# Designing a nanobody against a MarR family regulator

The target was a MarR family winged helix-turn-helix transcriptional regulator from Marivivens.

Target sequence: MASPSVGELMTRFGMAAQLFQTRLEAGLAPYGLTIPQMSVLSHLVALAKPLRVTEIARAVEVGQPAVTKMLTKFENAGWVGFITSAEDRRSKAVVATDNGRKLLAEVQQSIFPTLGGFFSEWKSEDLANFSEYLKKVIQLMDDRPQTNI

Starting nanobody, numbered sequentially along the chain: QVQLVESGGGLVQAGGSLRLSCAASGRTFSLLLMGWFRQAQGKEREFVATINLDNGVTYYTNSVKGRFTISRDDATNTVYLQMNSLKPEDTAIYYCAATTEEEVFRFPLFLFYDYWGQGTQVTVSS

All structures and binding effects described here were computed, not measured.

Step 1. With N52F and Y59F in CDR2 and F105Y and L111K in CDR3, the binder was predicted to hold the target less firmly. Neither this variant nor the starting design could be placed reliably on the target, so no contact explained the loss.

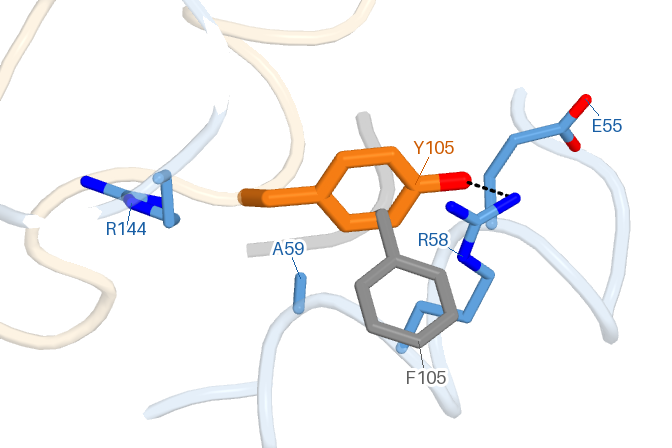
F105Y near target E55, R58, A59 and R144, with the old binder laid onto the new pose, the old side chain gray, the new one orange and target residues blue. These views use one predicted model apiece and draw its polar contacts as dashes; the text follows the consensus of the predictions, so the two can differ.

Step 2. As I read the prediction, L32Y in CDR1 was a loss for binding. The pose remained uncertain, but this lone replacement suggested that leucine suited the position better than a larger, more polar ring.

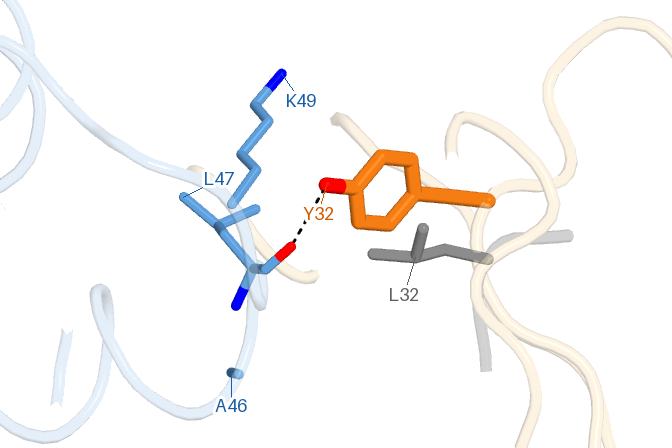
L32Y with target A46, L47 and K49.

Step 3. In the modelled complex, the variant with L33M in CDR1 and L111Y in CDR3 bound less favorably than the starting design. Two branched aliphatic side chains changed at once, and without a dependable structure neither could be singled out.

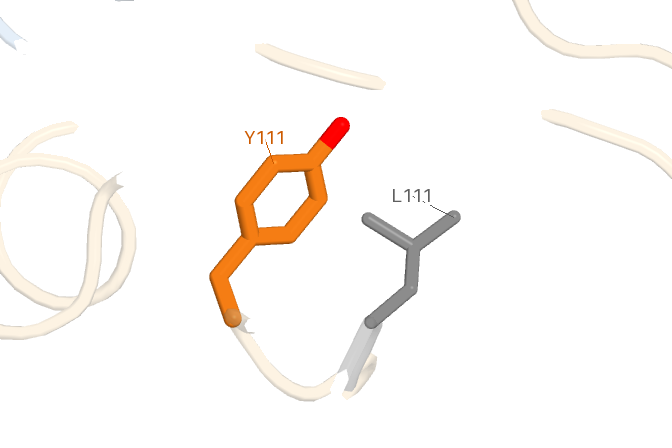
L111Y, with the old binder laid onto the new pose and no target residue near enough to draw.

Step 4. When L109I was introduced into CDR3, predicted binding declined. There were no trustworthy contacts to inspect. Isoleucine is about as hydrophobic as leucine but branches nearer the backbone, so shape was the likelier cause.

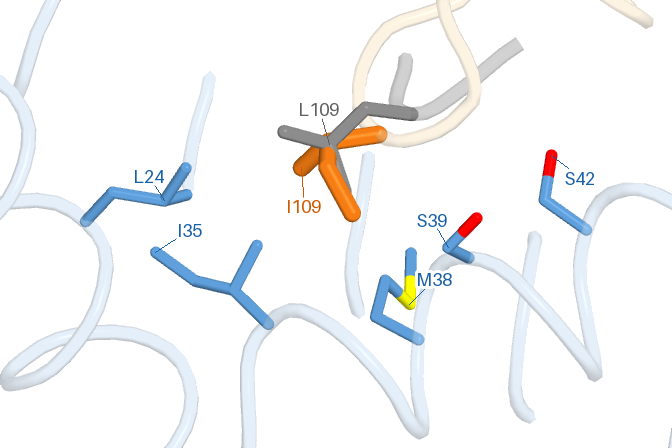
L109I with target L24, I35, M38, S39 and S42.

Step 5. With N55V in CDR2 and V104I in CDR3, the binder was expected to hold the target about as firmly as before. Its placement stayed unresolved, and the replacements could have been harmless or have offset each other. Neither was kept.

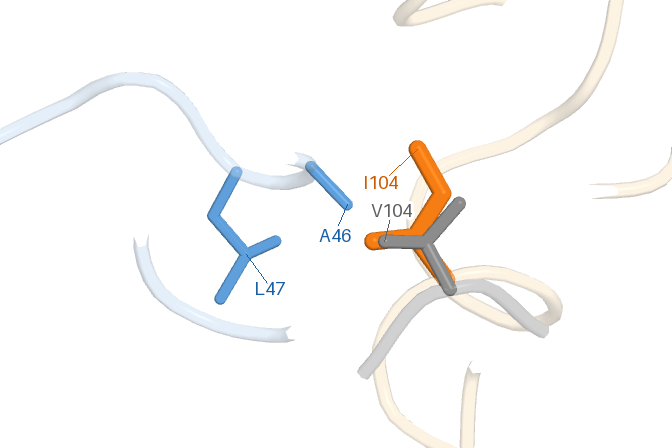
V104I with target A46 and L47.

Step 6. I read the combination of L32I and L33W in CDR1 with V104I and F110Y in CDR3 as a predicted loss for binding. Three of the four added bulk, but with no reliable pose, crowding was only a guess.

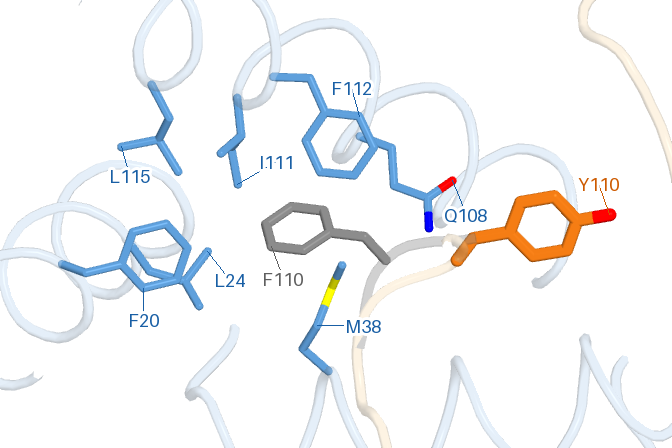
F110Y with target F20, L24, M38, Q108, I111, F112 and L115.

Step 7. Modelled with the target, the V104L variant bound less favorably than the starting design. Its contacts were uncertain. Leucine reaches farther than valine and lacks the branch near the backbone that valine and isoleucine share, which may have mattered in this part of CDR3.

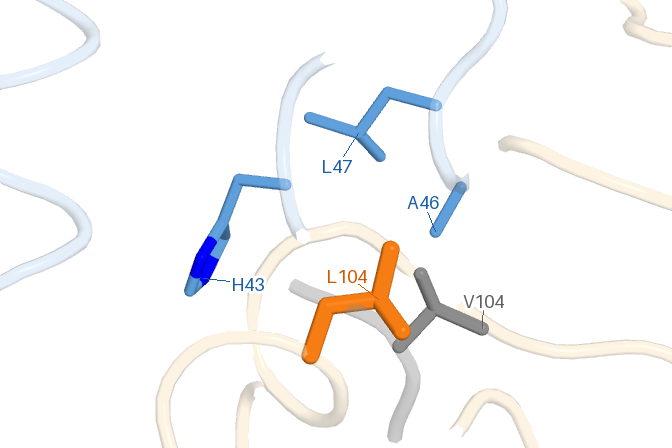
V104L with target H43, A46 and L47.

Step 8. When F105V and L111R entered CDR3 together, computed binding weakened. One removed an aromatic ring and the other put a charge in place of a hydrophobic side chain. No clear pose emerged to separate their effects.

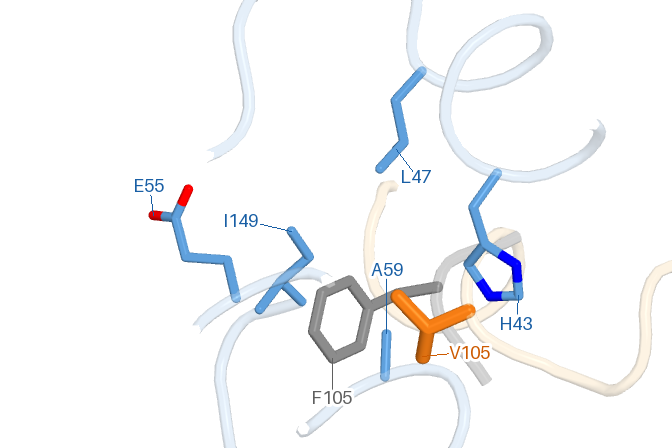
F105V with target H43, L47, E55, A59 and I149.

Step 9. With R106Y and D114R, the binder had a weaker predicted hold on the target. The pair removed one positive charge from CDR3 and reversed a negative one, but the complex was too uncertain to show which mattered.

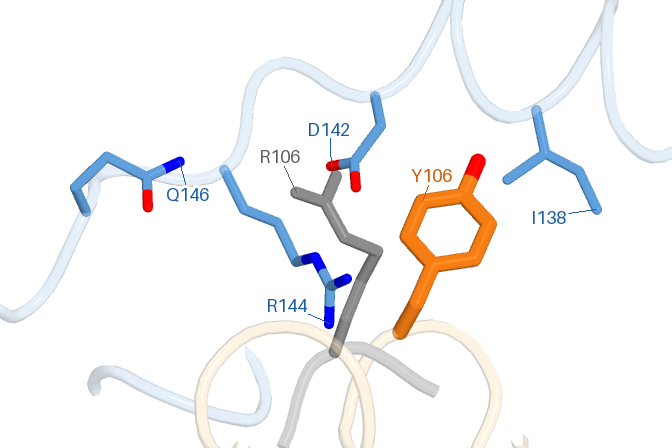
R106Y with target I138, D142, R144 and Q146.

Step 10. To my eye, F110D with L111N was a loss for modelled binding. Making two hydrophobic CDR3 neighbors polar may have removed useful packing surface, though no settled pose supported that inference. The starting sequence remained the best design so far.

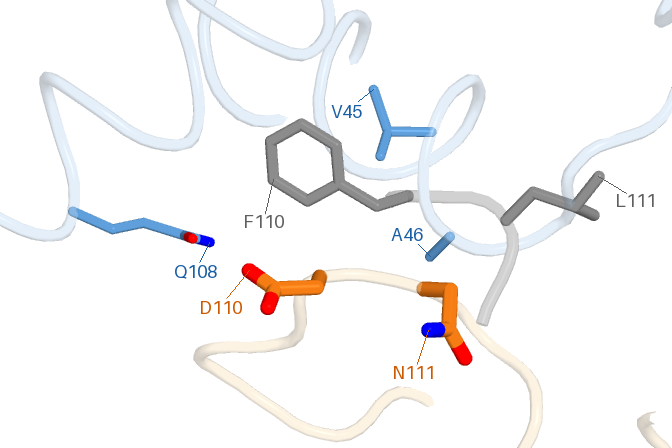
F110D and L111N near target V45, A46 and Q108, with the old binder laid onto the new pose.

Step 11. In the computed complex, the variant with D54Q in CDR2 and F105R in CDR3 bound more favorably than the best design so far. The binder now took a credible pose, with its Q54 just grazing target K49 and its R105 resting against target L47.

Arginine's long aliphatic stem can pack against leucine, but its charge also lay near the positive target K49. These contacts did not clearly explain the gain, and neither replacement was tested alone. Both were carried forward.

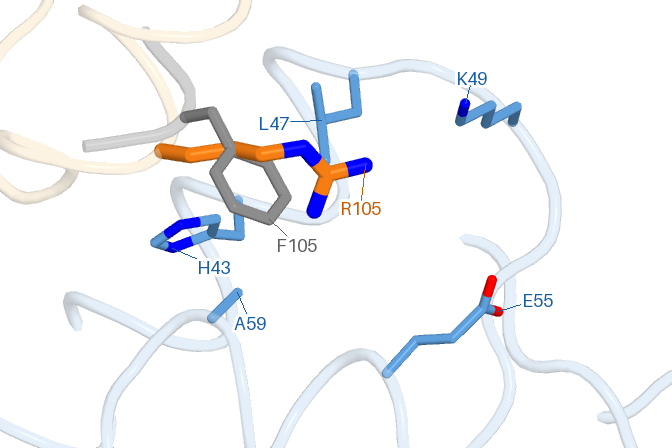
F105R with target H43, L47, K49, E55 and A59.

Step 12. When F110Y was introduced into the best design so far, predicted binding improved greatly. In CDR3, F110 had lain against the hydrophobic target residues L24, I111 and F112. Y110 instead packed against target S42 and A46 and made backbone hydrogen bonds to target S42 and Q108.

Elsewhere, binder L33, E44 and R45 gained contacts with target A46, P113 and F112, respectively. Binder E101 lost its salt bridge to target K49, E102 its contact with target Q146, and R106 its hydrogen bond to the backbone of target R144. The added hydroxyl may have favored a more polar setting for the ring and reseated the whole interface. Y110 was kept.

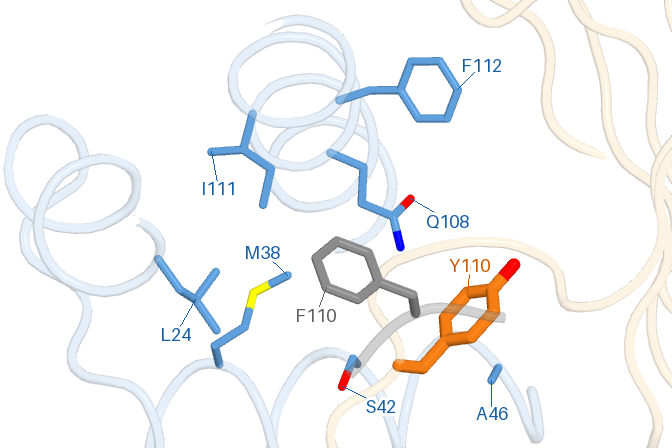
F110Y with target L24, M38, S42, A46, Q108, I111 and F112.

Step 13. With E103L and F107Y in CDR3, the binder was predicted to grip the target more firmly. Y107 preserved the ring's packing against target I138 and added packing and a hydrogen bond with target D142, whose carboxylate is a natural partner for a hydroxyl. Binder P108 also met target A59.

Position 103 had no lasting contact before or after, so Y107 seemed the likelier contributor, although it was not isolated. Both replacements were retained.

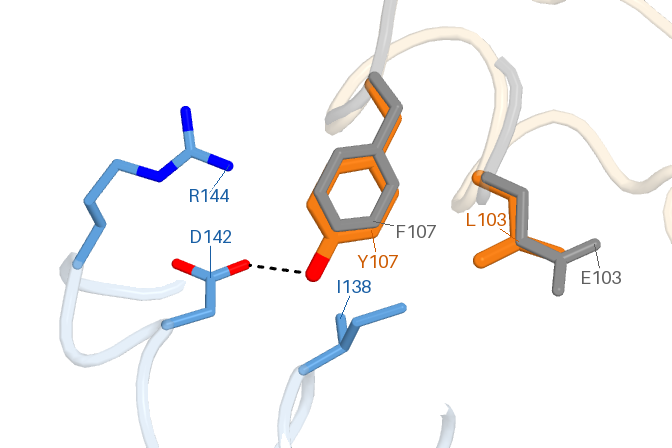
F107Y and E103L with target I138, D142 and R144.

Step 14. As I saw it, S30G in CDR1 with T99I, Y110F and D114L in CDR3 was a predicted gain for binding. In the preceding model, Y110 had retained only its backbone hydrogen bond to target Q108. F110 kept that bond, added one to target S42, and packed against target S42, A46 and L104. The tyrosine hydroxyl therefore appeared unnecessary for this seating, at least in this background.

The other three positions made no persistent target contact in either form, though they could have influenced loop shape. Binder L32 and V57 gained packing with target A46 and R101, respectively, while binder P108 left target A59. All four replacements went forward, with their separate contributions unknown.

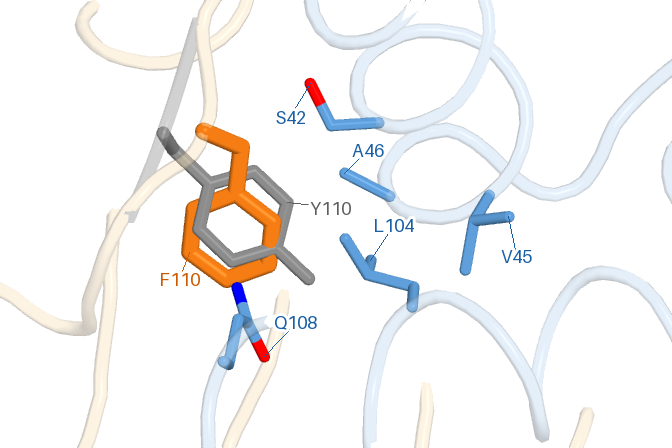
Y110F with target S42, V45, A46, L104 and Q108.

Step 15. In the modelled complex, the variant with V104S and R106K in CDR3 bound far less favorably than the best design so far, and its pose became unreliable. V104 had packed against target A46 and L47 and made a backbone hydrogen bond to target H43. R106 had formed a salt bridge with target D142, plus packing and backbone hydrogen bonds with target R144 despite their like charges.

Serine offers little hydrophobic surface, and lysine keeps arginine's charge without its broad hydrogen-bonding group. Either could have caused the loss, and both were discarded.

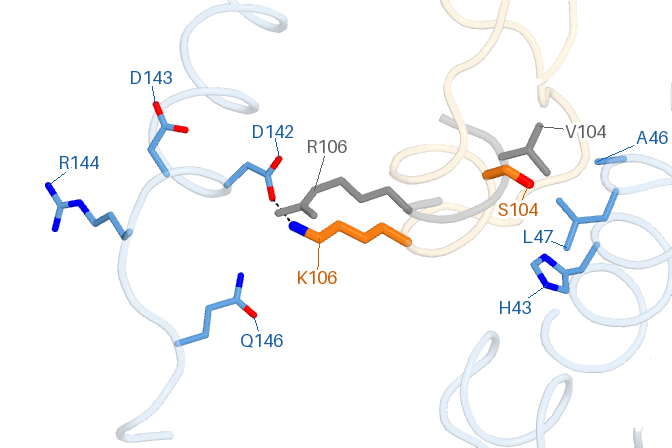
R106K and V104S with target H43, A46, L47, D142, D143, R144 and Q146.

Step 16. When Y59W in CDR2 and L109I in CDR3 were introduced, predicted binding declined. Y59 had rested against target R101 and K102, whereas W59 touched target V45 and R101. I109 lost the packing that leucine had made with target M38 and S39.

Binder framework residues R45 and F47 also lost their backbone hydrogen bonds to target Q109, and binder P108 left target H43. Together with step 4, this suggested that isoleucine fitted poorly, while tryptophan's share remained unclear. Neither was kept.

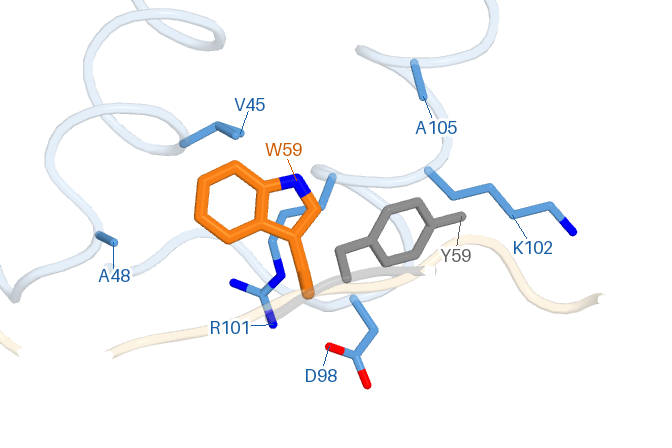
Y59W with target V45, A48, D98, R101, K102 and A105.

Step 17. With Y107M in CDR3, the binder was predicted to hold the target far less firmly and could no longer be placed with confidence. Y107 had packed against target I138 and D142 and hydrogen-bonded to the latter. Flexible methionine has neither ring nor hydroxyl, which probably cost the loop an anchor. Tyrosine stayed.

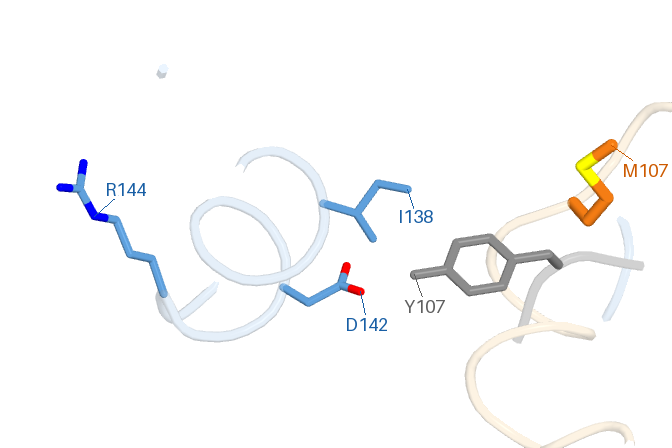
Y107M with target I138, D142 and R144.

The best design overall came from step 14 and was predicted to bind far better than the start. It carried S30G, D54Q, T99I, E103L, F105R, F107Y and D114L, with position 110 back at phenylalanine.

Final sequence: QVQLVESGGGLVQAGGSLRLSCAASGRTFGLLLMGWFRQAQGKEREFVATINLQNGVTYYTNSVKGRFTISRDDATNTVYLQMNSLKPEDTAIYYCAAITEELVRRYPLFLFYLYWGQGTQVTVSS

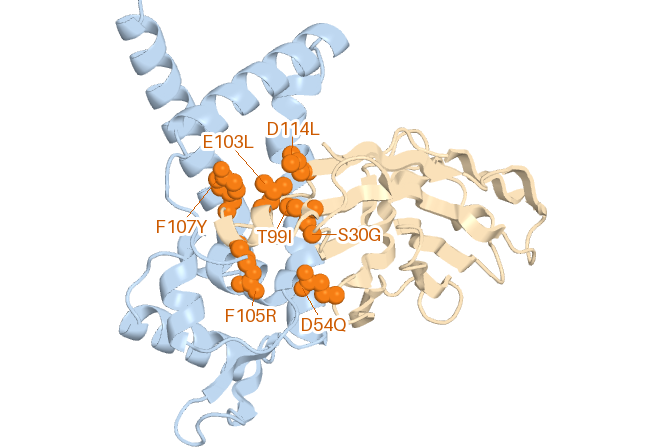
The final complex, with the target pale blue, the binder pale orange and side chains that differ from the start shown as orange spheres.

The predictions favored an interface carried mainly by binder positions 104 to 112 in CDR3. One end suited a compact valine at 104 against target A46 and L47, arginine at 106 beside target D142, and tyrosine at 107 for both packing and hydrogen bonding. The other end was hydrophobic: L109 met target M38 and S39, an aromatic ring at 110 met target S42 and A46, L111 met target F20 and L24, and F112 met target I111 and F112. Support came from binder L32, L33, N52 and N55 around target residues 46 to 48, V57 and Y59 beside target R101, and framework backbone bonds to target Q109.

Among single replacements, the predictions disfavored tyrosine at binder position 32, leucine at 104, isoleucine at 109 and especially methionine at 107. Replacing R106 or making L111 more polar also looked unfavorable, although both were tried only alongside other changes.